A phenylalanine on one of the target's helices is the landmark of this site, touched by both CDR1 and CDR3 of the starting nanobody. The target is an Immunity protein 63 domain-containing protein from an unclassified Pseudodesulfovibrio, possibly just one domain of it.

Target sequence: MKTIKELQNELLRIGQIINANEDYLRIGEGVDVIIDVKIHGDEYHYIVIERGNEQKRIITNSSFELMFLFISSAAFSLSSRYAANNKIPGQDFRRLMFQHYLELLRRIGPRWEKRGQQKIDEILKKYPYEDE

Starting nanobody (VHH): QVQLVETGGGLVQAGGSLRLSCVASGGTHRIFIVGWFRQAPGKERDFVAGIIMRNGTTYYQDSVKGRFTISRDNAKNTVYLQMNSLKPEDTAVYYCKAYLGDIPFALFDGHVWGRGTLVTVSS

In silico complex, binder last:
Amino acid sequence: MKTIKELQNELLRIGQIINANEDYLRIGEGVDVIIDVKIHGDEYHYIVIERGNEQKRIITNSSFELMFLFISSAAFSLSSRYAANNKIPGQDFRRLMFQHYLELLRRIGPRWEKRGQQKIDEILKKYPYEDE
Amino acid sequence: QVQLVETGGGLVQAGGSLRLSCVASGGTHRIFIVGWFRQAPGKERDFVAGIIMRNGTTYYQDSVKGRFTISRDNAKNTVYLQMNSLKPEDTAVYYCKAYLGDIPFALFDGHVWGRGTLVTVSS
Repeated sequence: MKTIKELQNELLRIGQIINANEDYLRIGEGVDVIIDVKIHGDEYHYIVIERGNEQKRIITNSSFELMFLFISSAAFSLSSRYAANNKIPGQDFRRLMFQHYLELLRRIGPRWEKRGQQKIDEILKKYPYEDE
Repeated sequence: QVQLVETGGGLVQAGGSLRLSCVASGGTHRIFIVGWFRQAPGKERDFVAGIIMRNGTTYYQDSVKGRFTISRDNAKNTVYLQMNSLKPEDTAVYYCKAYLGDIPFALFDGHVWGRGTLVTVSS
């Protein structure tokens, strides 16, 4: 089990690899949305707080899965900007966005890229690409 | 189900200003990113500006940097596009688009478009 301080330090370290906005990586800090982490026994509780109210709680005993929730959000934000700035006419913008998202995760390591690919596969099953 | 309505379009003289509003309703907690796009007659729809709803981080197409400002008012579920120093080339139908993501992942889980608002900039 990692402490909250160890988790925060590791998230910031990993975020630097991809030049992430550290606001996505802060535990227990924010304005409109706060992501808090609580430790109960051998479980991490990832808690989404919006305007003072708990909206969602995810429970995991994996520090990797816990950190993936933060890193994925930060990488997705970067990749959405990349796709917007490099728009290809007639193409579903998600093609560039997902490509860049995976590239960012690969910079961290192959385990991160594999986990991100799993999430993209889930999305595409529900929302296949829709080129114009 | 998320719905978006744009307001604030109209006719304005070159050098003038307009403020567009994108009002969201229905499941607004799922909105991850709001983007403004525009489509001039005979042209493709182009990205203008975006904002990450979680922390207010903004992005701009180079052609509007310094002239346009995207902002949000979470209490009103509204995203604004302040357009200053308008040029005839800014004439277009402006659309807002919401990218939906499930908090905490904030990953893409669909999107919705507004119906658009016409901005005409006269010389």

All structures and binding outcomes here were computed, and none was measured. Numbering runs sequentially along each chain, without an antibody scheme.

That phenylalanine is target F76, and binder F32, L107 and F108 initially gathered around it. Binder P104 and F105 lay near target L69, while CDR2 met target Y24, S77 and R81. Each step applied script-chosen swaps to the current lead, meaning the best design so far.

## Step 1: L107H/G110L

With L107H/G110L, predicted binding was greatly reduced. Binder L107 had rested against target F76 and K119, while G110 grazed target Y127. The variant had no reliable pose, so explanations are inferences: histidine may be too polar here, or leucine too bulky for the glycine's spot.

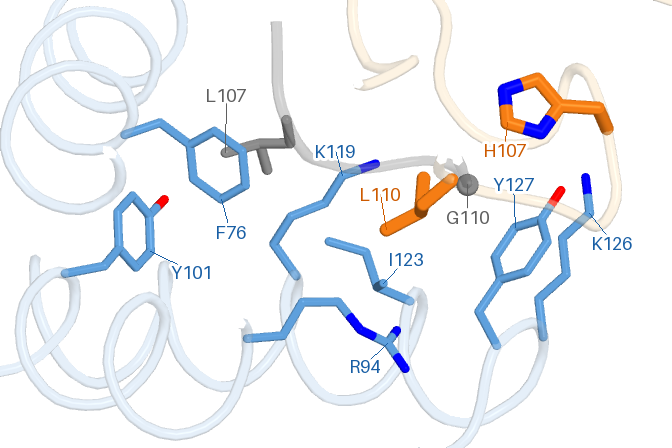
L107H/G110L overlaid on the earlier pose, with old side chains gray, new ones orange, and target residues including F76, K119 and Y127 blue. Only one of the repeated predictions is pictured each time, with dashes for its possible hydrogen bonds; the text goes by what most predictions agree on, which may be fewer bonds.

## Step 2: P104K/F108M

P104K/F108M scored below the current lead, still the starting design. Binder P104 had contacted target Y46, I58 and L69, and F108 had contacted target F76, R94, M97 and F98. The new pose was uncertain, but lysine's charge plausibly suited its largely hydrophobic surroundings poorly.

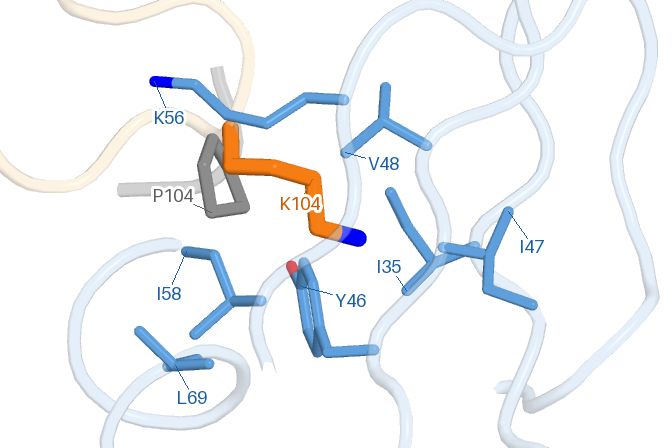
P104K overlaid on the earlier pose, near target Y46, I58 and L69.

## Step 3: Y59E/I103W

Y59E/I103W was predicted to be harmful. Binder Y59 had hydrogen-bonded to target S77 and leaned on R81, while binder I103 met target V48. No dependable pose emerged. Glutamate gives up the aromatic surface, and tryptophan may have been too large.

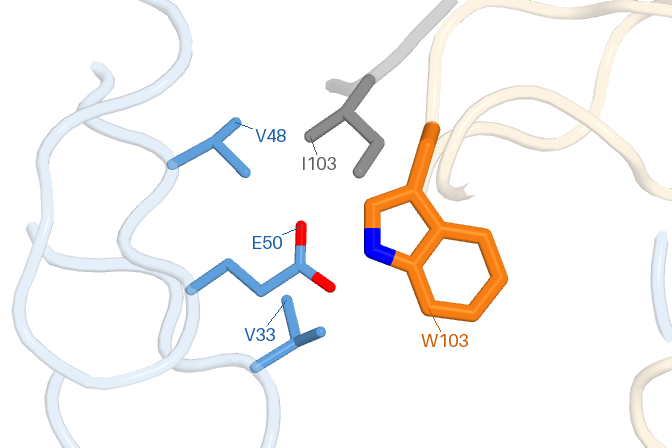
I103W beside target V33, V48 and E50.

## Step 4: F32P/G110Y

The modelled interface deteriorated sharply with F32P/G110Y, and the binder could not be placed with confidence. Proline removed the ring that had touched target F76 and may have distorted CDR1. Tyrosine may also have crowded target Y127.

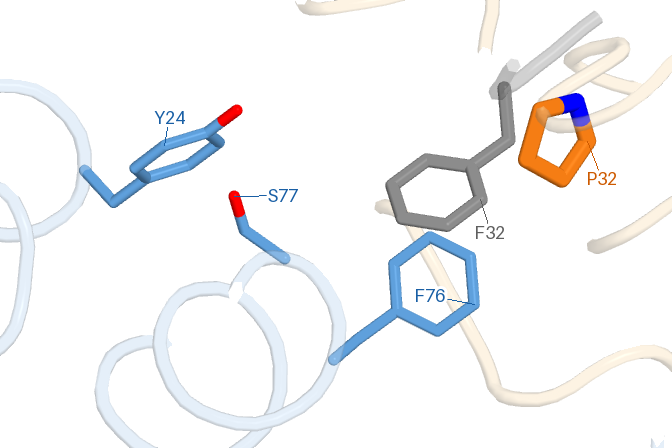
F32P with target Y24, F76 and S77.

## Step 5: F105L/G110L

F105L/G110L scored far below the current lead. Binder F105 had nestled against target F68, L69 and K119. Leucine is also hydrophobic but might fill that space less well. With no trustworthy pose, G110L is an equally plausible cause.

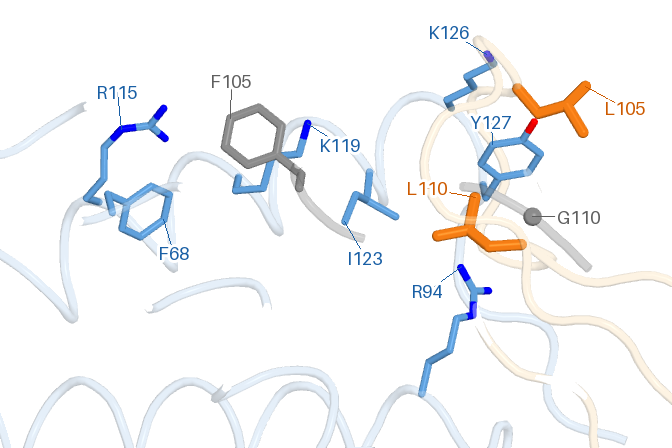
F105L/G110L superimposed on the earlier pose, with target F68, K119 and Y127.

## Step 6: Y59R/Y99D

Y59R/Y99D was predicted to destabilize the complex severely. The new arrangement was unresolved, but in the old one, arginine would bring positive charge near target R81. Aspartate would put a charge where binder Y99 had brushed target F93.

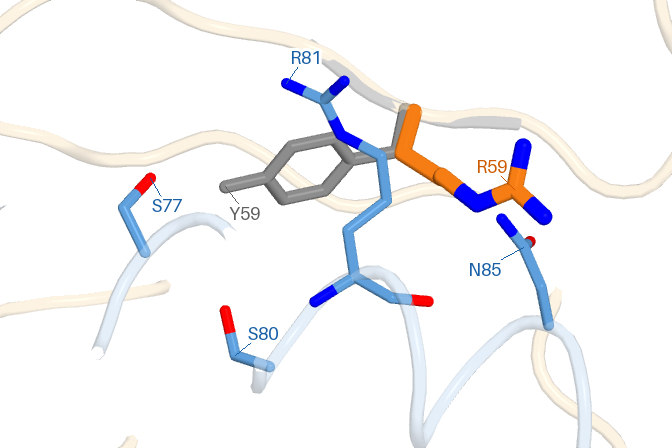
Y59R overlaid on the earlier pose, near target S77, S80 and R81.

## Step 7: I33F/Y59R

Predicted binding was reduced by I33F/Y59R, with no clear pose. Binder I33 had only skimmed target S80, so losing the tyrosine's hydrogen bonding to target S77 is the more obvious suspect, though neither swap was tested alone.

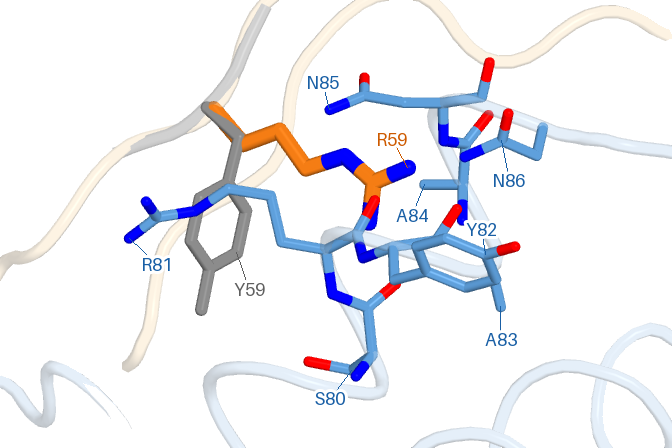
Y59R placed on the earlier pose, with target R81, A84 and N85.

## Step 8: I52L/G110N

I52L/G110N scored below the current lead. Binder I52 had sat against target Y24 and S77. Leucine keeps the size but branches differently, and asparagine restricts the backbone more than glycine. The pose was too uncertain to show whether either mattered.

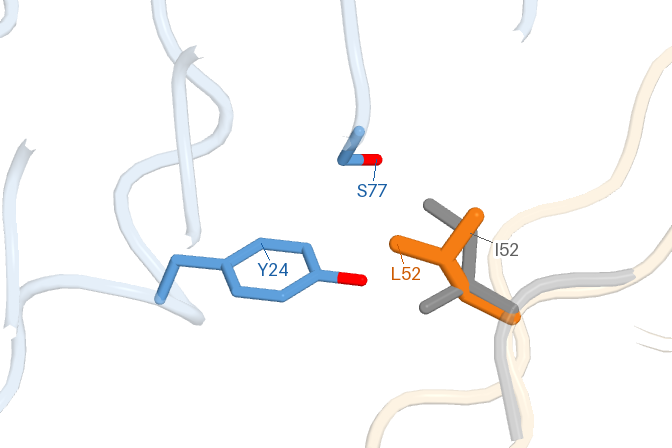
I52L overlaid on the earlier pose, beside target Y24 and S77.

## Step 9: I33S/Y59K

I33S/Y59K was predicted to be very harmful and gave no settled pose. Serine may have weakened hydrophobic support for CDR1. Variants with either charge at binder position 59 had now lost ground, suggesting that the missing tyrosine mattered beyond any repulsion from target R81.

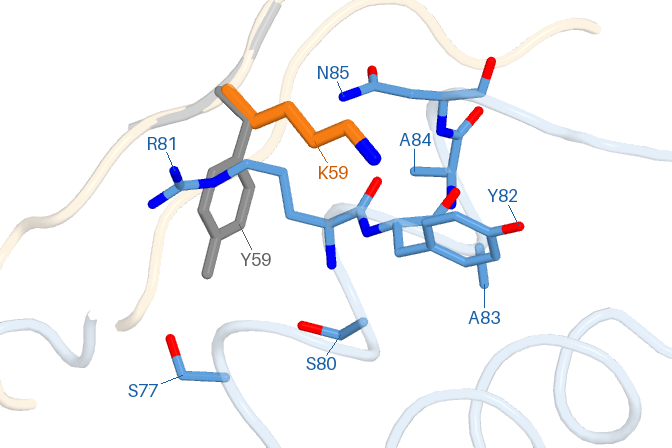
Y59K superimposed on the earlier pose, near target S77, R81 and A84.

## Step 10: K97P/Y99R

With K97P/Y99R, the modelled interface deteriorated badly and the placement became unreliable. Binder K97 had no persistent target contact and Y99 only a faint one with target F93, so contacts explain little. Proline may have disrupted the strand leading into CDR3.

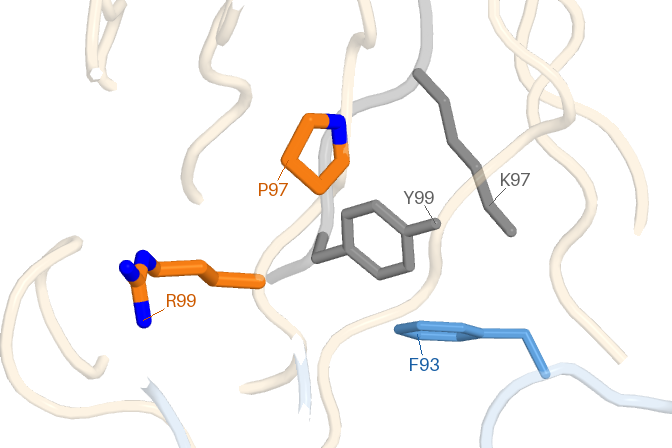
K97P/Y99R with target F93.

## Step 11: I33Y/Y99G

I33Y/Y99G scored far below the current lead, without a credible pose. Both original residues had touched the target only lightly, at its S80 and F93 respectively. Every replacement of binder Y99 had accompanied a large drop, so its ring may help support the loops.

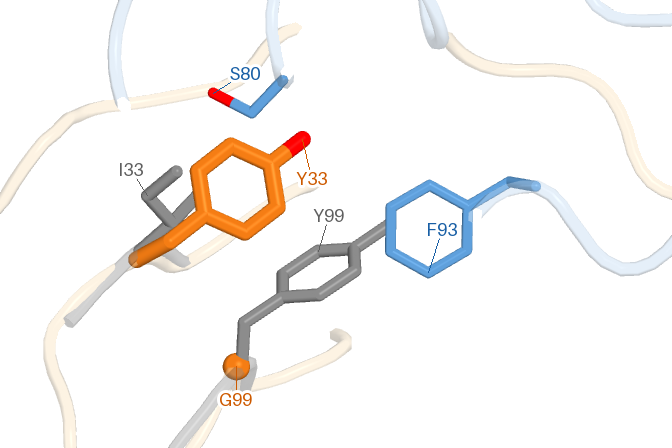
I33Y/Y99G overlaid on the earlier pose, near target S80 and F93.

## Step 12: F105T/G110V

F105T/G110V was predicted to destabilize the complex strongly. No firm pose was available, but threonine is probably too short to cover target F68 and L69 as phenylalanine had. Beta-branched valine is also an awkward substitute for a flexible glycine.

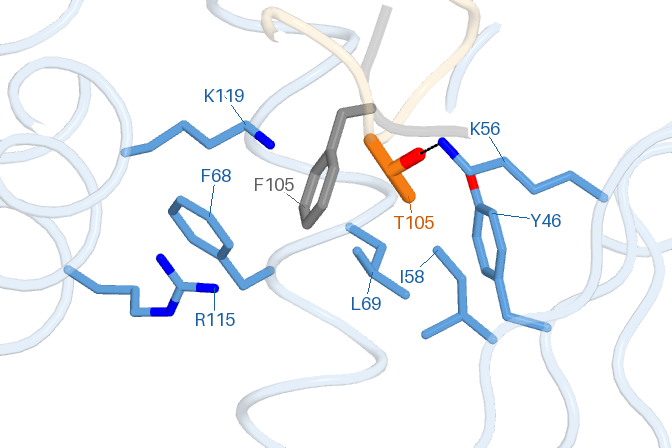
F105T among target F68, L69, R115 and K119.

## Step 13: F32Y/R54F

Predicted binding was essentially unchanged by F32Y/R54F. Binder Y32 kept the contact with target F76, while F54 met target F76 and S77 in place of Y24 and V33. The pose shifted: binder I103 lost target V48 and its backbone hydrogen bond to target K56, and binder P104 exchanged target I58 for I35. Gains and losses may have cancelled, and the swaps were not kept.

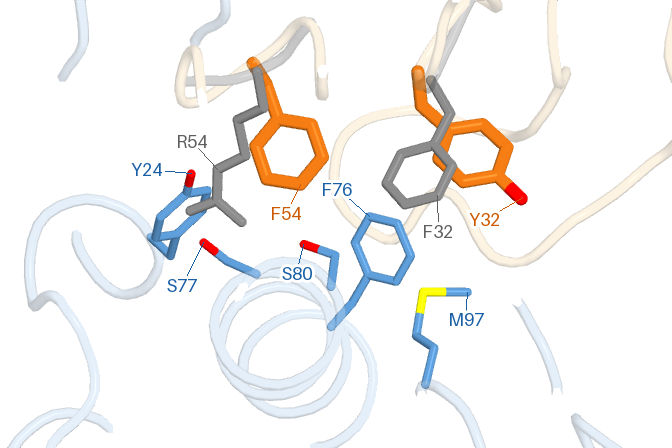
F32Y/R54F with the old binder overlaid on the new pose, near target Y24, F76 and S77.

## Step 14: F108Y/G110F

F108Y/G110F scored below the current lead, which remained the starting design. The pose was doubtful. An added hydroxyl may fit poorly beside target M97 and F98, or a ring at binder position 110 may crowd target Y127.

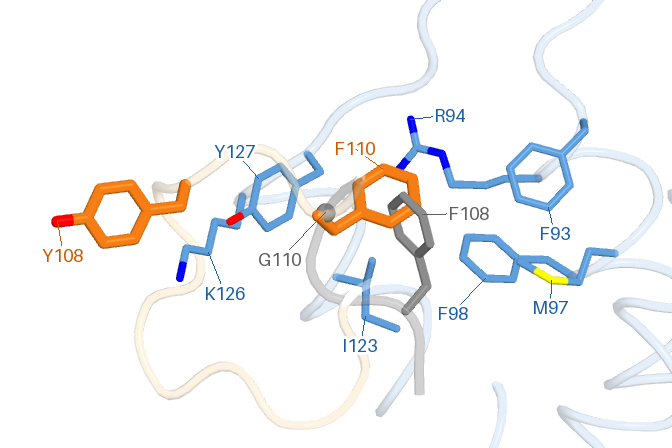
F108Y/G110F placed on the earlier pose, with target M97, F98 and Y127.

## Step 15: H29S/F108L

With H29S/F108L, predicted binding was greatly improved, and this variant became the current lead. Binder L108 kept the contacts with target F76, R94 and M97 but no longer reached F98. Binder D109 gained contact with target I123 and lost its backbone hydrogen bond to target Y127. Binder H29 had grazed target E50, whereas S29 made no consistent contact.

These changes don't readily explain so large a gain. Leucine may settle more comfortably against the helices, but neither swap can take sole credit.

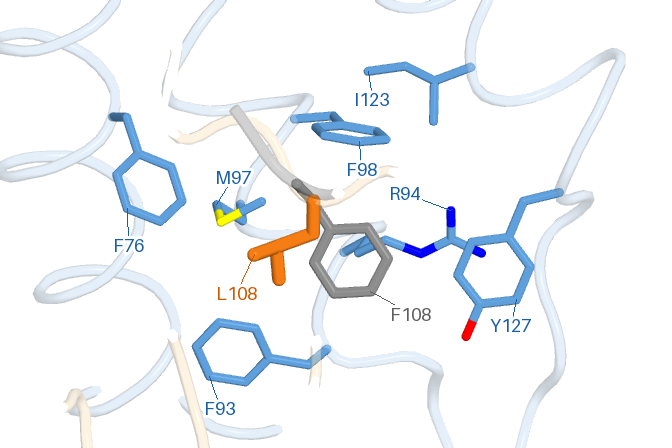
F108L among target F76, R94, M97 and F98.

## Step 16: P104A/F105Y

Adding P104A/F105Y was predicted to stabilize the complex substantially, and both swaps joined the current lead. Binder Y105 retained the contacts with target F68, L69 and K119, adding a hydrogen bond to target R115 and a backbone one to target S72. Tyrosine plausibly suits a hydrophobic patch with a polar rim. Binder A104 kept target I58 but gave up the proline's contacts with target Y46, L69 and S73.

Elsewhere, binder D102 moved its salt bridge from target K56 to K119, and binder N55 and Y99 gained hydrogen bonds to target S77 and E132, respectively. Binder R54 left target Y24, and binder I103 left target V33. Removing proline may have let the loop resettle, though the two swaps' effects cannot be separated.

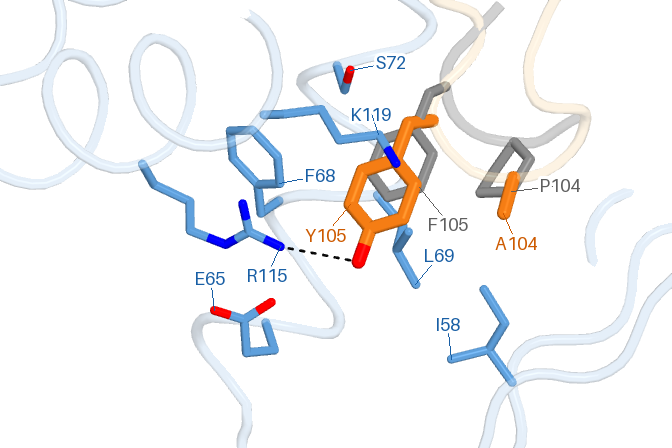
P104A/F105Y with target I58, F68, S72 and R115.

## Step 17: A106G/D109G

The modelled interface deteriorated markedly with A106G/D109G, so both were discarded. Binder A106 had fitted against target S73 and F76. Binder D109 had lain against target I123 and Y127, with a backbone hydrogen bond to target R94. The glycines kept only glancing contacts and probably loosened the loop. Binder N55 lost its bond to target S77, and renewed contacts with target Y24, Y46 and K56 did not compensate.

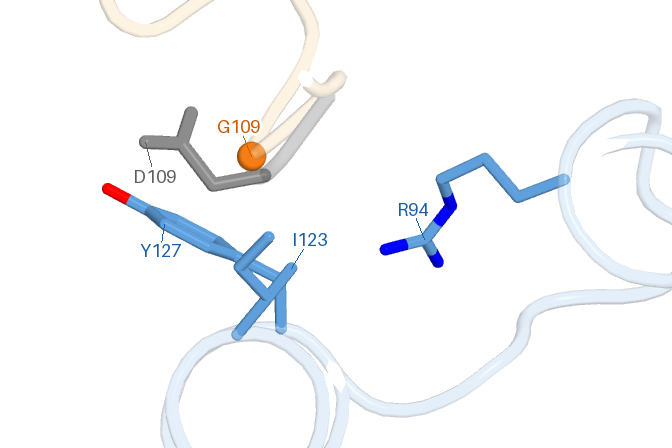
D109G beside target R94, I123 and Y127.

## Step 18: A106G/D109L

A106G/D109L was predicted to be harmful and was not kept. Binder L109 preserved the aspartate's contacts with target R94, I123 and Y127. Binder G106 hardly reached target S73 and F76, and the N55 bond to target S77 vanished again, although binder A104 and L107 picked up target K56 and F76, respectively.

Only position 109 differed from the previous variant, so the milder loss suggests that a side chain there is useful even without a charge. A106G is the shared suspect, but it was never isolated.

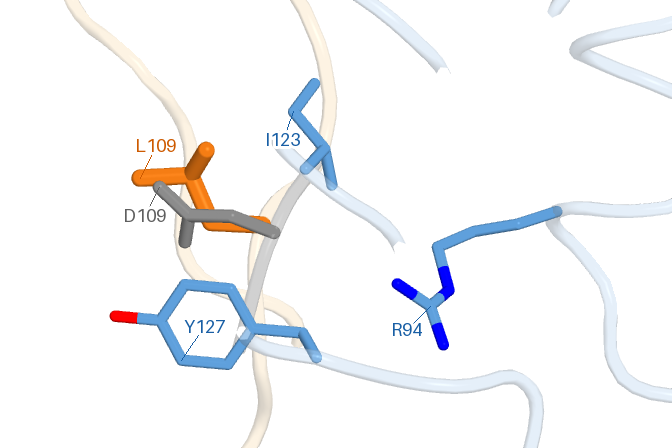
D109L beside target R94, I123 and Y127.

## What the predictions favor

The best design overall came from step 16. It carried H29S/P104A/F105Y/F108L and scored far above the start, with a confidently predicted interface.

Final sequence: QVQLVETGGGLVQAGGSLRLSCVASGGTSRIFIVGWFRQAPGKERDFVAGIIMRNGTTYYQDSVKGRFTISRDNAKNTVYLQMNSLKPEDTAVYYCKAYLGDIAYALLDGHVWGRGTLVTVSS

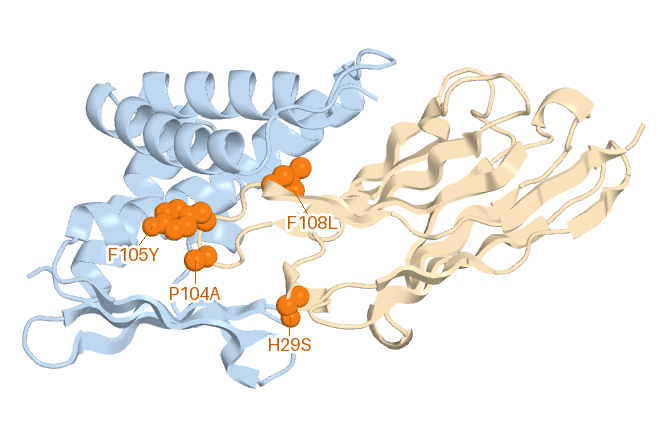
The final complex, with the target pale blue, the binder pale orange and side chains that differ from the start as orange spheres.

The predictions favor a mostly hydrophobic CDR3 spread across the target's helices. At binder position 105, they favor an aromatic ring against target F68 and L69, with a hydroxyl available to target R115, alongside alanine at binder 104. Around target F76, they favor a small side chain at binder 106 and leucine at 108, the latter tested together with H29S. Binder 109 appears to need enough side chain to reach target I123 and Y127, while binder D102 and L107 meet target K119 through charge and packing.

Binder aromatics complete the modelled surface: F32 on target F76, Y59 against target A84, K87 and F93, and Y99 hydrogen-bonded to target E132.

Because all swaps came in pairs, the warnings are tentative. The predictions disfavor replacing binder G110 or Y99, putting charge at 59 or 104, removing the ring at 105, introducing proline at 32 or 97, and trimming 106 or 109 to glycine.